# Reading a nanobody interface, swap by swap

Target, a GspH domain-containing protein from a Planctomycetales bacterium: MITLIGILSSIVIARNGRTLLGNFGAQADCRRLSLDLLRAQRLSITTGENHFIQFPATTGKGITYRLRRRTATGVQNVESRTLGEDVSITASHTVMEFTFEGQALGAYQITLAGNARSWQMNVVPITGAMQVTEL
Starting nanobody, the first baseline: EVQLVESGGGLVQAGGSLGLSCSASGLTVSTSENGWYRQAPGKQREFVARIMSNGGTYYADTVKGRFTISRDNAKNTVYLQMNSLKPEDTAVYYCSSLTPSFPNYWGQGTLVTVSS

Numbers run sequentially along each chain, not by an antibody scheme. The site on the target joins strands and loops. Greasy patches (Phe52, Val75, Val95) lie among charged residues (Arg66, Arg68, Arg70, Glu97), with polar loop residues such as Thr94 at the edge. In the starting model, the binder's Glu33 forms a salt bridge with target Arg70, Arg50 packs against that same arginine, and Leu98 and Phe102 cover the greasier ground.

Structures and outcomes alike are computed, resting on how a model rates each interface, and nothing here is measured. Whether any of these designs really binds is unknown.

## Leucine in place of Met52 and of Thr99

Q: Met52, in the second CDR loop, lightly touches target Arg70, Val95 and Glu97. Thr99, in the third, makes a backbone hydrogen bond to target Gln54. What if both become leucine?

A: Predicted binding is reduced, and the baseline stays. The model places neither leucine reliably, so no new contacts can be read. Thr99 works through its backbone, so the trouble there may be leucine's added bulk, though the two swaps can't be separated.

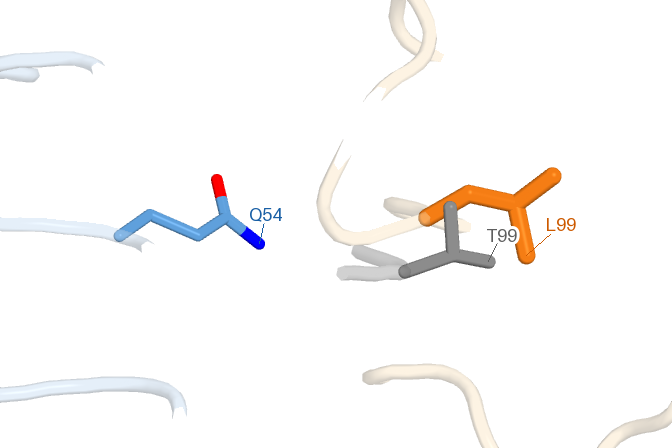
Leucine in place of Thr99, with target Gln54; the old side chain is gray, the new one orange and the target blue. These views use one predicted model apiece and draw its polar contacts as dashes; the discussion ignores those that don't recur across predictions.

## Valine in place of Glu33, tyrosine in place of Pro103

Q: Glu33, in the first CDR loop, pairs with target Arg70 but also sits near the like-charged Glu97. Pro103, in the third loop, has no steady target contact. Does a greasy residue at 33 and a ring at 103 help?

A: The modelled interface deteriorates, so neither swap is kept. Neither new side chain has a dependable position. Valine carries no charge and cannot form the salt bridge to Arg70, which is a likely part of the loss.

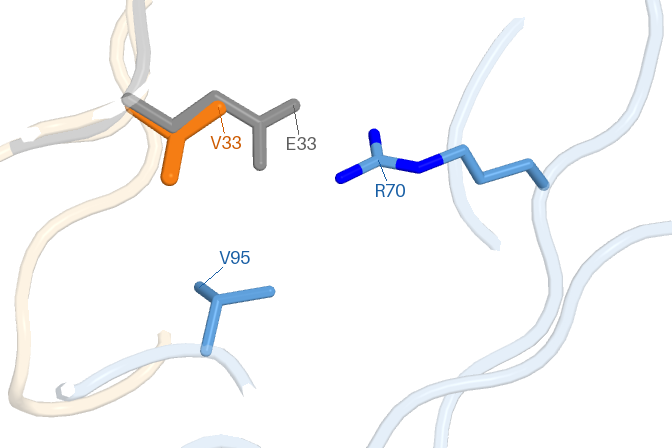
Valine in place of Glu33, laid onto the earlier design's pose, with target Arg70 and Val95.

## Glutamine in place of Glu33, leucine in place of Tyr58

Q: Glutamine is close to glutamate in size but neutral. Tyr58, in the second loop, only grazes target Leu105. Is shape enough at 33?

A: Computed binding goes down, and the baseline is unchanged. The pose is again too uncertain to show what replaces the old contacts. As with valine, the charge facing Arg70 is gone, which may matter more than the similar shape, but the leucine at 58 could also contribute.

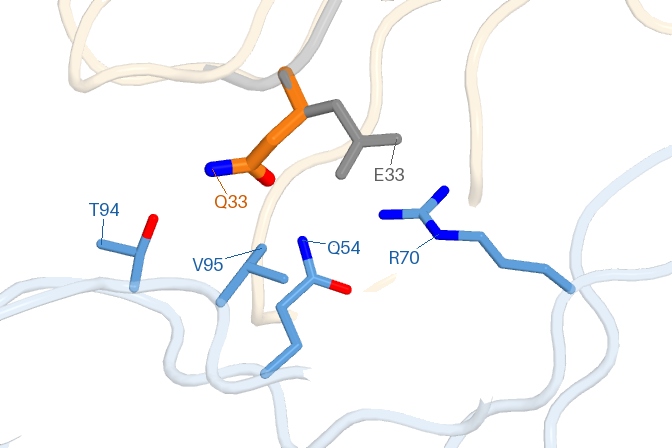
Glutamine in place of Glu33, laid onto the earlier design's pose, with target Gln54, Arg70, Thr94 and Val95.

## Alanine in place of Phe102, valine in place of Asn104

Q: Phe102, in the third loop, packs on target Pro56, Thr64, Tyr65 and Arg66, and its backbone bonds to Arg68. Asn104 lightly meets Val75. What does trimming the ring do?

A: Predicted binding is reduced, and both swaps are dropped. The model is unsure where the new residues sit. Alanine is far too small to cover what the phenylalanine ring covers, a plausible reason for the loss.

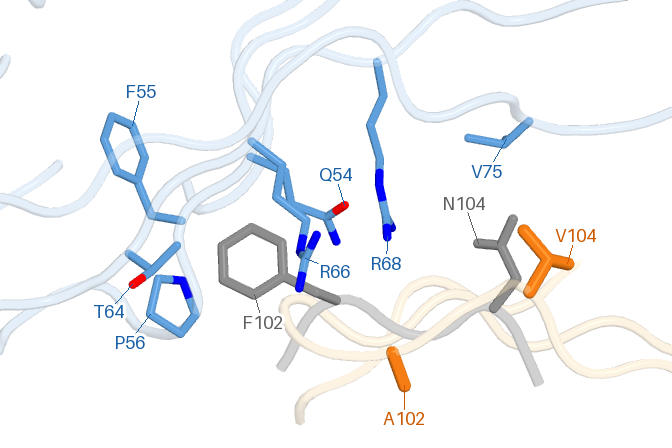
Alanine in place of Phe102 and valine in place of Asn104, with target residues including Gln54, Pro56, Arg66, Arg68 and Val75.

## Glutamine in place of Arg50 and of Asn104

Q: Arg50, in the second loop, packs on target Arg70 although both are positive. Does removing its charge relieve the site, with a longer amide at 104?

A: It does not: the modelled interface deteriorates and the baseline stands. No firm contacts can be read for either glutamine. Perhaps the long arginine earns its place by packing, despite its like-charged neighbor.

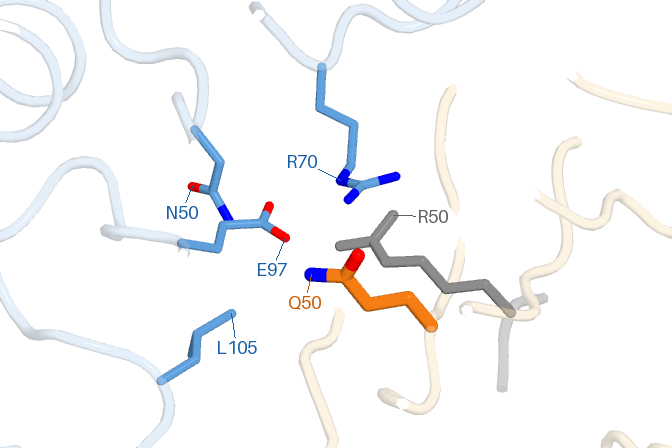
Glutamine in place of Arg50, with target Asn50, Arg70, Glu97 and Leu105.

## Methionine in place of Thr31, tyrosine in place of Arg50

Q: Thr31, in the first loop, brushes target Thr94. If Arg50 matters for its packing, can an aromatic ring take over?

A: Computed binding goes down, and neither swap is carried forward. The model commits to no clear arrangement. Tyrosine offers bulk but not arginine's charge or flexible chain, so bulk alone may not suffice, though methionine at 31 may share the blame.

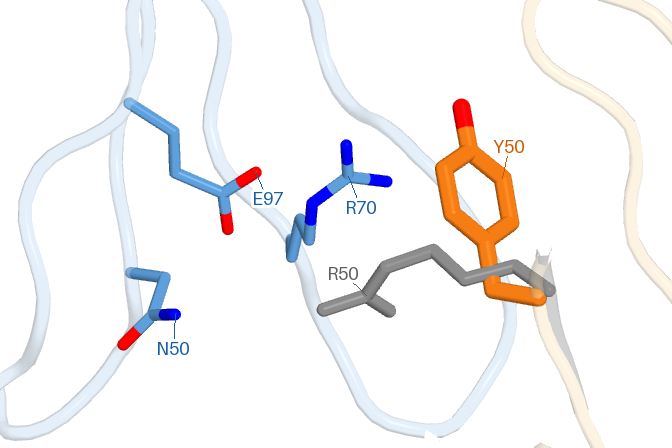
Tyrosine in place of Arg50, laid onto the earlier design's pose, with target Asn50, Arg70 and Glu97.

## Leucine in place of Met52, glutamate in place of Asn104

Q: Leucine returns at 52, now beside a negative charge at 104. What does the pair do?

A: Predicted binding is essentially unchanged, so the baseline stays. Glu104 packs on target Val75 and its side chain bonds to that residue's backbone, while Leu52 keeps only a light touch on Arg70. Elsewhere, Leu98 stops packing on target Gln54, Thr99 loses its backbone bond there, and Phe102 leaves Arg66. Gains and losses may roughly cancel.

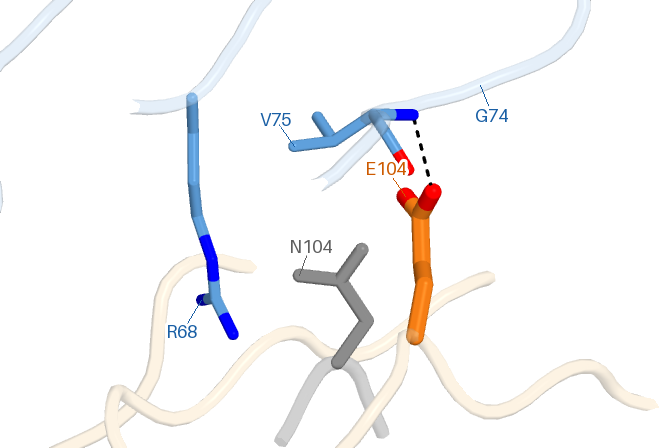
Glutamate in place of Asn104, with target Arg68, Gly74 and Val75.

## Isoleucine in place of Thr99 and of Phe102

Q: Isoleucine is greasy and larger than alanine. Can it stand in for the ring at 102, with a second copy at 99?

A: The modelled interface deteriorates, and both swaps are set aside. The new side chains have no trustworthy placement. Isoleucine is greasy but not aromatic, so it may cover less than Phe102's broad ring does, and the bulkier residue at 99 may add to the problem.

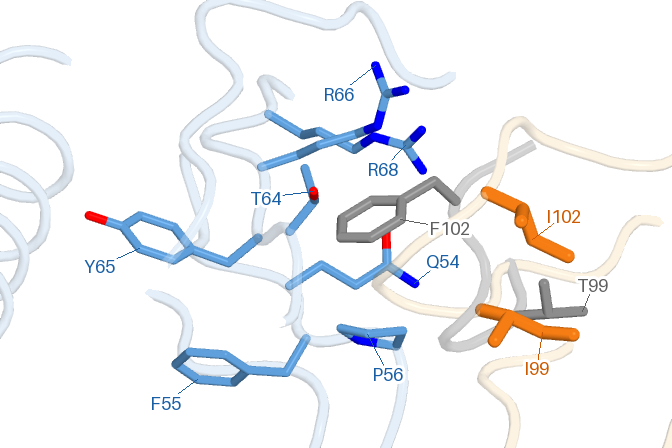
Isoleucine in place of Thr99 and of Phe102, laid onto the earlier design's pose, with target residues including Gln54, Pro56, Tyr65, Arg66 and Arg68.

## Serine in place of Arg50, arginine in place of Asn104

Q: What if the positive charge leaves 50 and appears at 104 instead?

A: Predicted binding is reduced, and the baseline holds. The contacts can't be read with confidence. Serine is too short to replace Arg50's packing, and an arginine at 104 enters a region already holding target Arg68 and Arg70, so charge repulsion is possible.

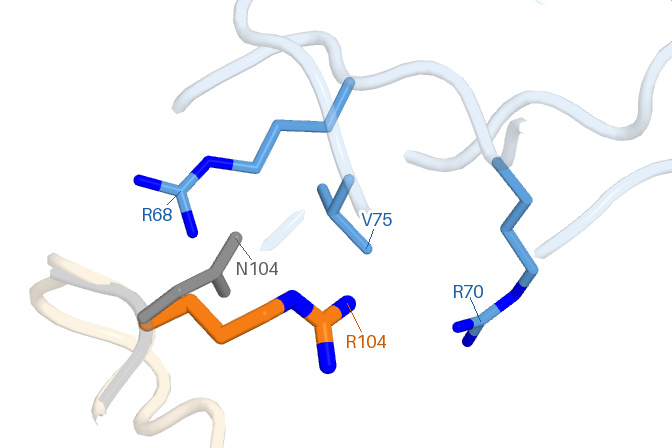
Arginine in place of Asn104, laid onto the earlier design's pose, with target Arg68, Arg70 and Val75.

## Glutamine in place of Asn54, glutamate in place of Asn104

Q: Asn54, in the second loop, has no steady target contact. Does one more carbon help there, with glutamate again at 104?

A: Computed binding goes up, and both swaps join the baseline. The binder's Gln54 now hydrogen-bonds to target Thr94, both to its backbone and to the residue itself. Glu104 packs on Gly74 and Val75 and bonds to Val75's backbone. These outweigh, it seems, the loss of Phe47's backbone bond with Ala72 and of Leu98's packing on target Gln54. Glutamine's greater length may be what lets it reach.

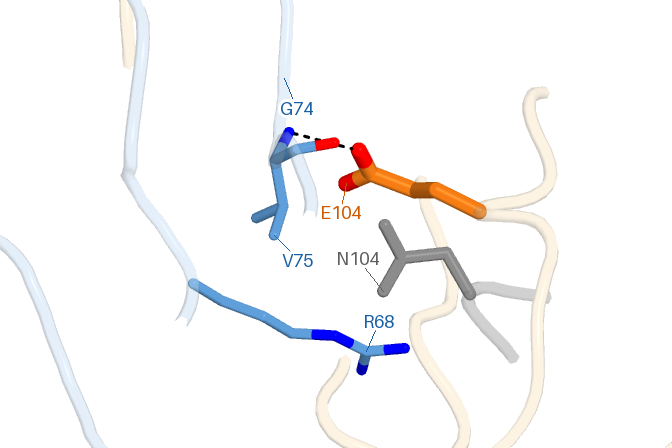
Glutamate in place of Asn104, with target Arg68, Gly74 and Val75.

## Aspartate in place of Glu33, threonine in place of Gln54

Q: Aspartate keeps the negative charge facing Arg70, and threonine keeps some polarity near Thr94. Are these gentle swaps?

A: No: the modelled interface deteriorates sharply, and the baseline stays. Neither replacement settles into a dependable pose. Both are shorter than what they replace, so reach may be the issue, but which swap does more harm is unknown.

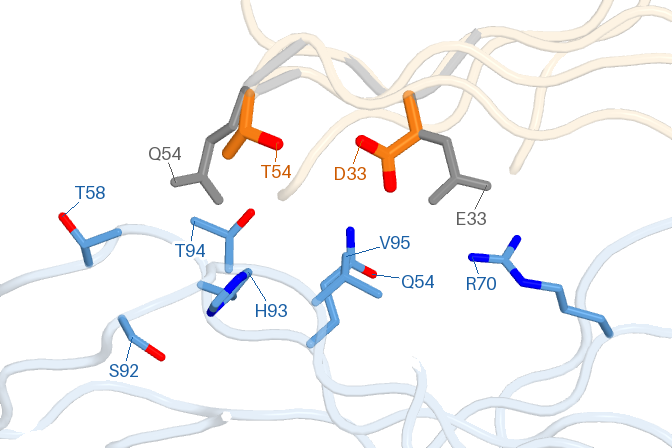
Threonine in place of Gln54 and aspartate in place of Glu33, laid onto the earlier design's pose, with target residues including Arg70, His93, Thr94 and Val95.

## Tyrosine in place of Met52, alanine in place of Thr99

Q: In this baseline Met52 packs on target Val95, and Thr99's backbone bonds to Arg68. What do a polar ring and a smaller residue change?

A: Predicted binding is improved, and both swaps are carried forward. Tyr52 still packs on Val95 and adds a hydrogen bond to Glu97. Ala99 gives up the backbone bond and only grazes target Gln54. Tyr58 gains packing on target Thr99, while Trp106 leaves Gly74. Tyrosine pairs a ring with a polar group, which suits a greasy residue beside a charged one.

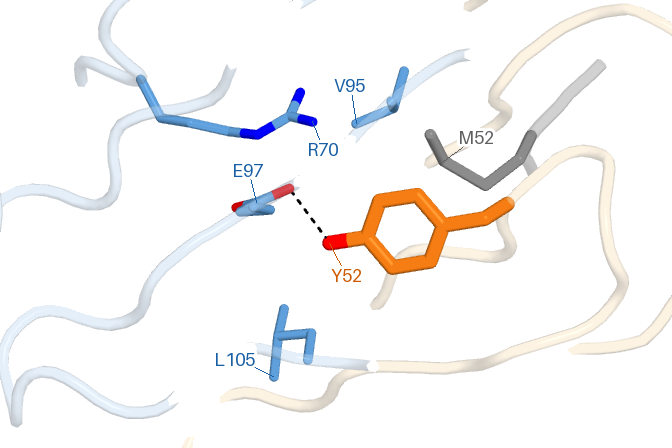
Tyrosine in place of Met52, with target Arg70, Val95, Glu97 and Leu105.

## Asparagine in place of Ser53, tyrosine in place of Leu98

Q: Ser53 lightly touches target Thr94, and Leu98 packs on Phe52. Would larger, more polar residues do more?

A: They make more contacts, yet computed binding goes down and the baseline stays. Asn53 bonds to Thr94. Tyr98 packs on Phe52, Gln54, Arg68 and Val75, with hydrogen bonds to Gln54 and Arg68. Pro100 gains packing on Gln54, and only Glu104's packing on Val75 is lost. The contacts don't explain this result.

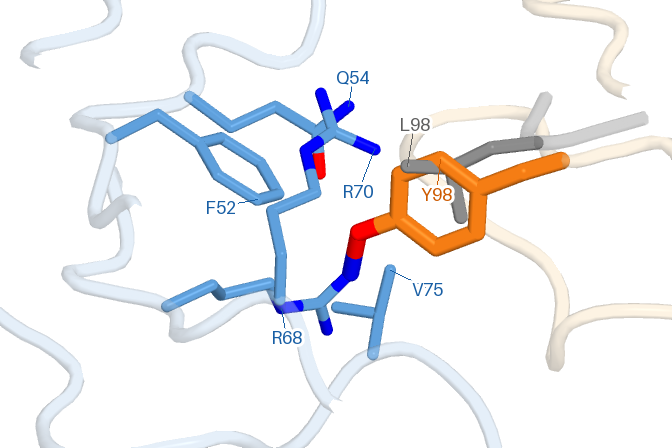
Tyrosine in place of Leu98, with target Phe52, Gln54, Arg68, Arg70 and Val75.

## Valine in place of Ser53, aspartate in place of Pro103

Q: Neither residue has much to do with the target. Can swapping them matter?

A: Very much: predicted binding is greatly improved, and both swaps enter the baseline. Yet Val53 touches Thr94 as lightly as serine did, and Asp103 has no steady contact. The gains lie elsewhere: Leu98 packs on target Gln54, and Phe102 packs on Pro56 and regains its backbone bond to Arg68. An indirect effect on the loops is possible, but the contacts don't show its cause.

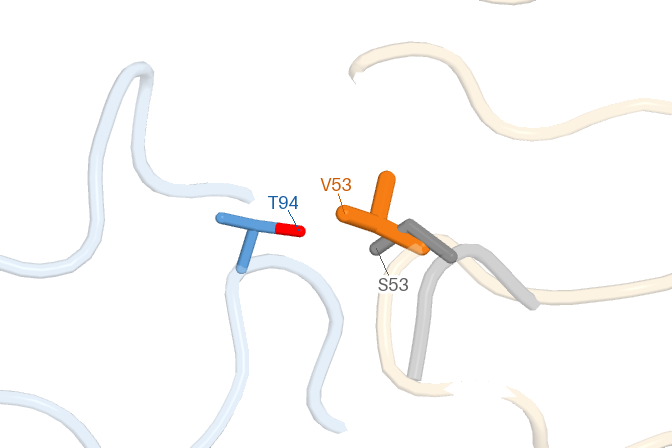
Valine in place of Ser53, with target Thr94.

## Leucine in place of Tyr52, asparagine in place of Gln54

Q: Tyr52 packs on target Val95 and Glu97 and bonds to Glu97. Gln54 packs on His93 and bonds to Thr94. What if one loses its ring and the other a carbon?

A: Computed binding goes down steeply, and the baseline stays. Leu52 has no steady contact, and Asn54 only brushes His93. Tyr58 gains a bond to Leu105's backbone but loses its packing on target Thr99. Leucine can't hydrogen-bond to Glu97 through its side chain, and asparagine may be too short for Thr94.

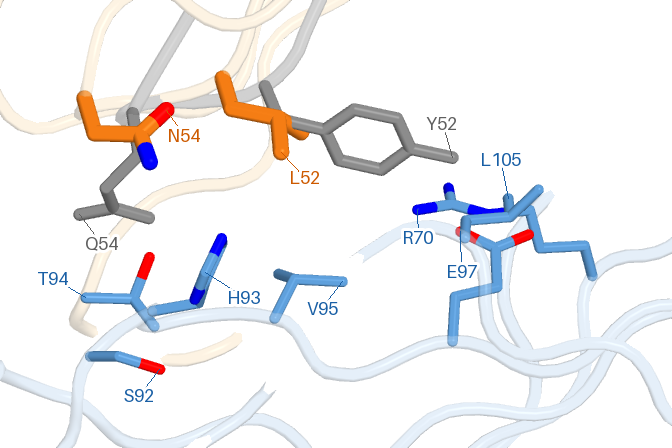
Asparagine in place of Gln54 and leucine in place of Tyr52, with target residues including His93, Thr94, Val95 and Glu97.

## Methionine in place of Tyr52, asparagine in place of Gln54

Q: Asparagine is at 54 once more, but 52 now gets methionine. Does that soften the result?

A: Predicted binding is still reduced, though less severely than with leucine, and the baseline stays. Met52 packs on Val95 but lacks the bond to Glu97, and Asn54 again only brushes His93. Phe102 gains packing on Thr64, while Arg50's salt bridge with Glu97 and Tyr58's packing on target Thr99 disappear, as does Glu33's closeness to Glu97. With asparagine common to both candidates, the difference rests on 52, where methionine's packing on Val95 may explain its edge over leucine.

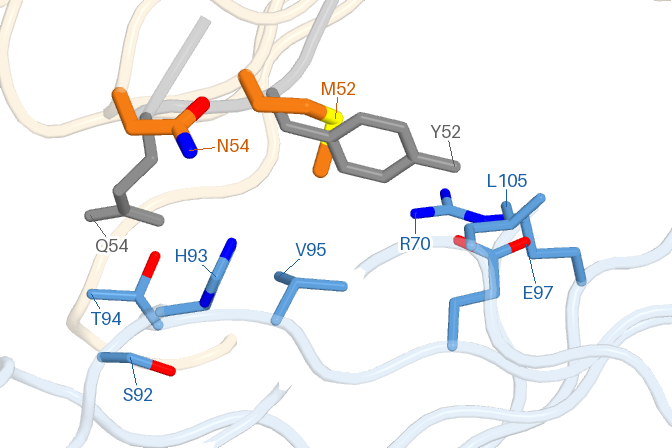
Methionine in place of Tyr52 and asparagine in place of Gln54, with target residues including His93, Thr94, Val95 and Glu97.

## The best design

The overall best is the baseline with Tyr52, Val53, Gln54, Ala99, Asp103 and Glu104, and its computed binding is far above the start.

Best design: EVQLVESGGGLVQAGGSLGLSCSASGLTVSTSENGWYRQAPGKQREFVARIYVQGGTYYADTVKGRFTISRDNAKNTVYLQMNSLKPEDTAVYYCSSLAPSFDEYWGQGTLVTVSS

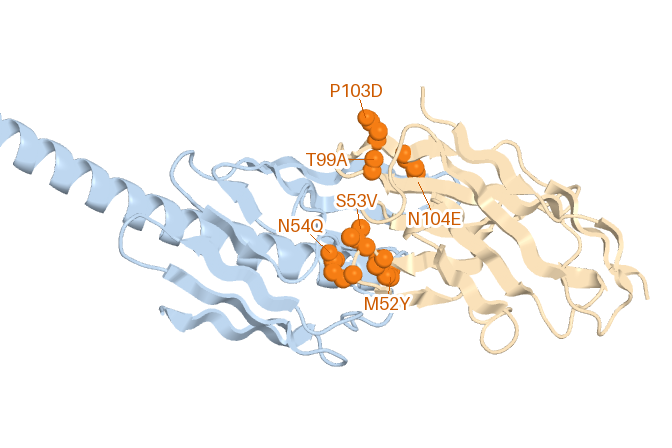
The whole final complex, with the target pale blue, the binder pale orange and the side chains that differ from the start as orange spheres.

## What this target wants from a binder

The predictions favor a long, negatively charged residue at 33, facing target Arg70: valine, glutamine and aspartate all fare worse, though each arrives with a partner swap. They favor arginine at 50, which in the final model packs on Arg70 and pairs with Glu97; glutamine, tyrosine and serine all lose ground, again in pairs.

At 52, a ring with a polar group suits Val95 and Glu97, and leucine looks a poorer choice than methionine when asparagine is at 54. At 54, glutamine is favored for its reach to Thr94, while threonine and asparagine appear too short. At 104, glutamate suits the backbone of Val75, although its benefit depends on the company it keeps.

In the third loop, the predictions favor keeping Phe102's aromatic ring and a small residue at 99, where leucine and isoleucine accompany losses. Leu98 is best left alone for now, since tyrosine there adds contacts without a predicted gain. Valine at 53 and aspartate at 103 help as a pair, for reasons still unclear.

What to avoid, then, is losing charge at 33 or 50, shortening 54, or trimming the ring at 102. Counting contacts is not enough either: more of them can accompany a weaker prediction.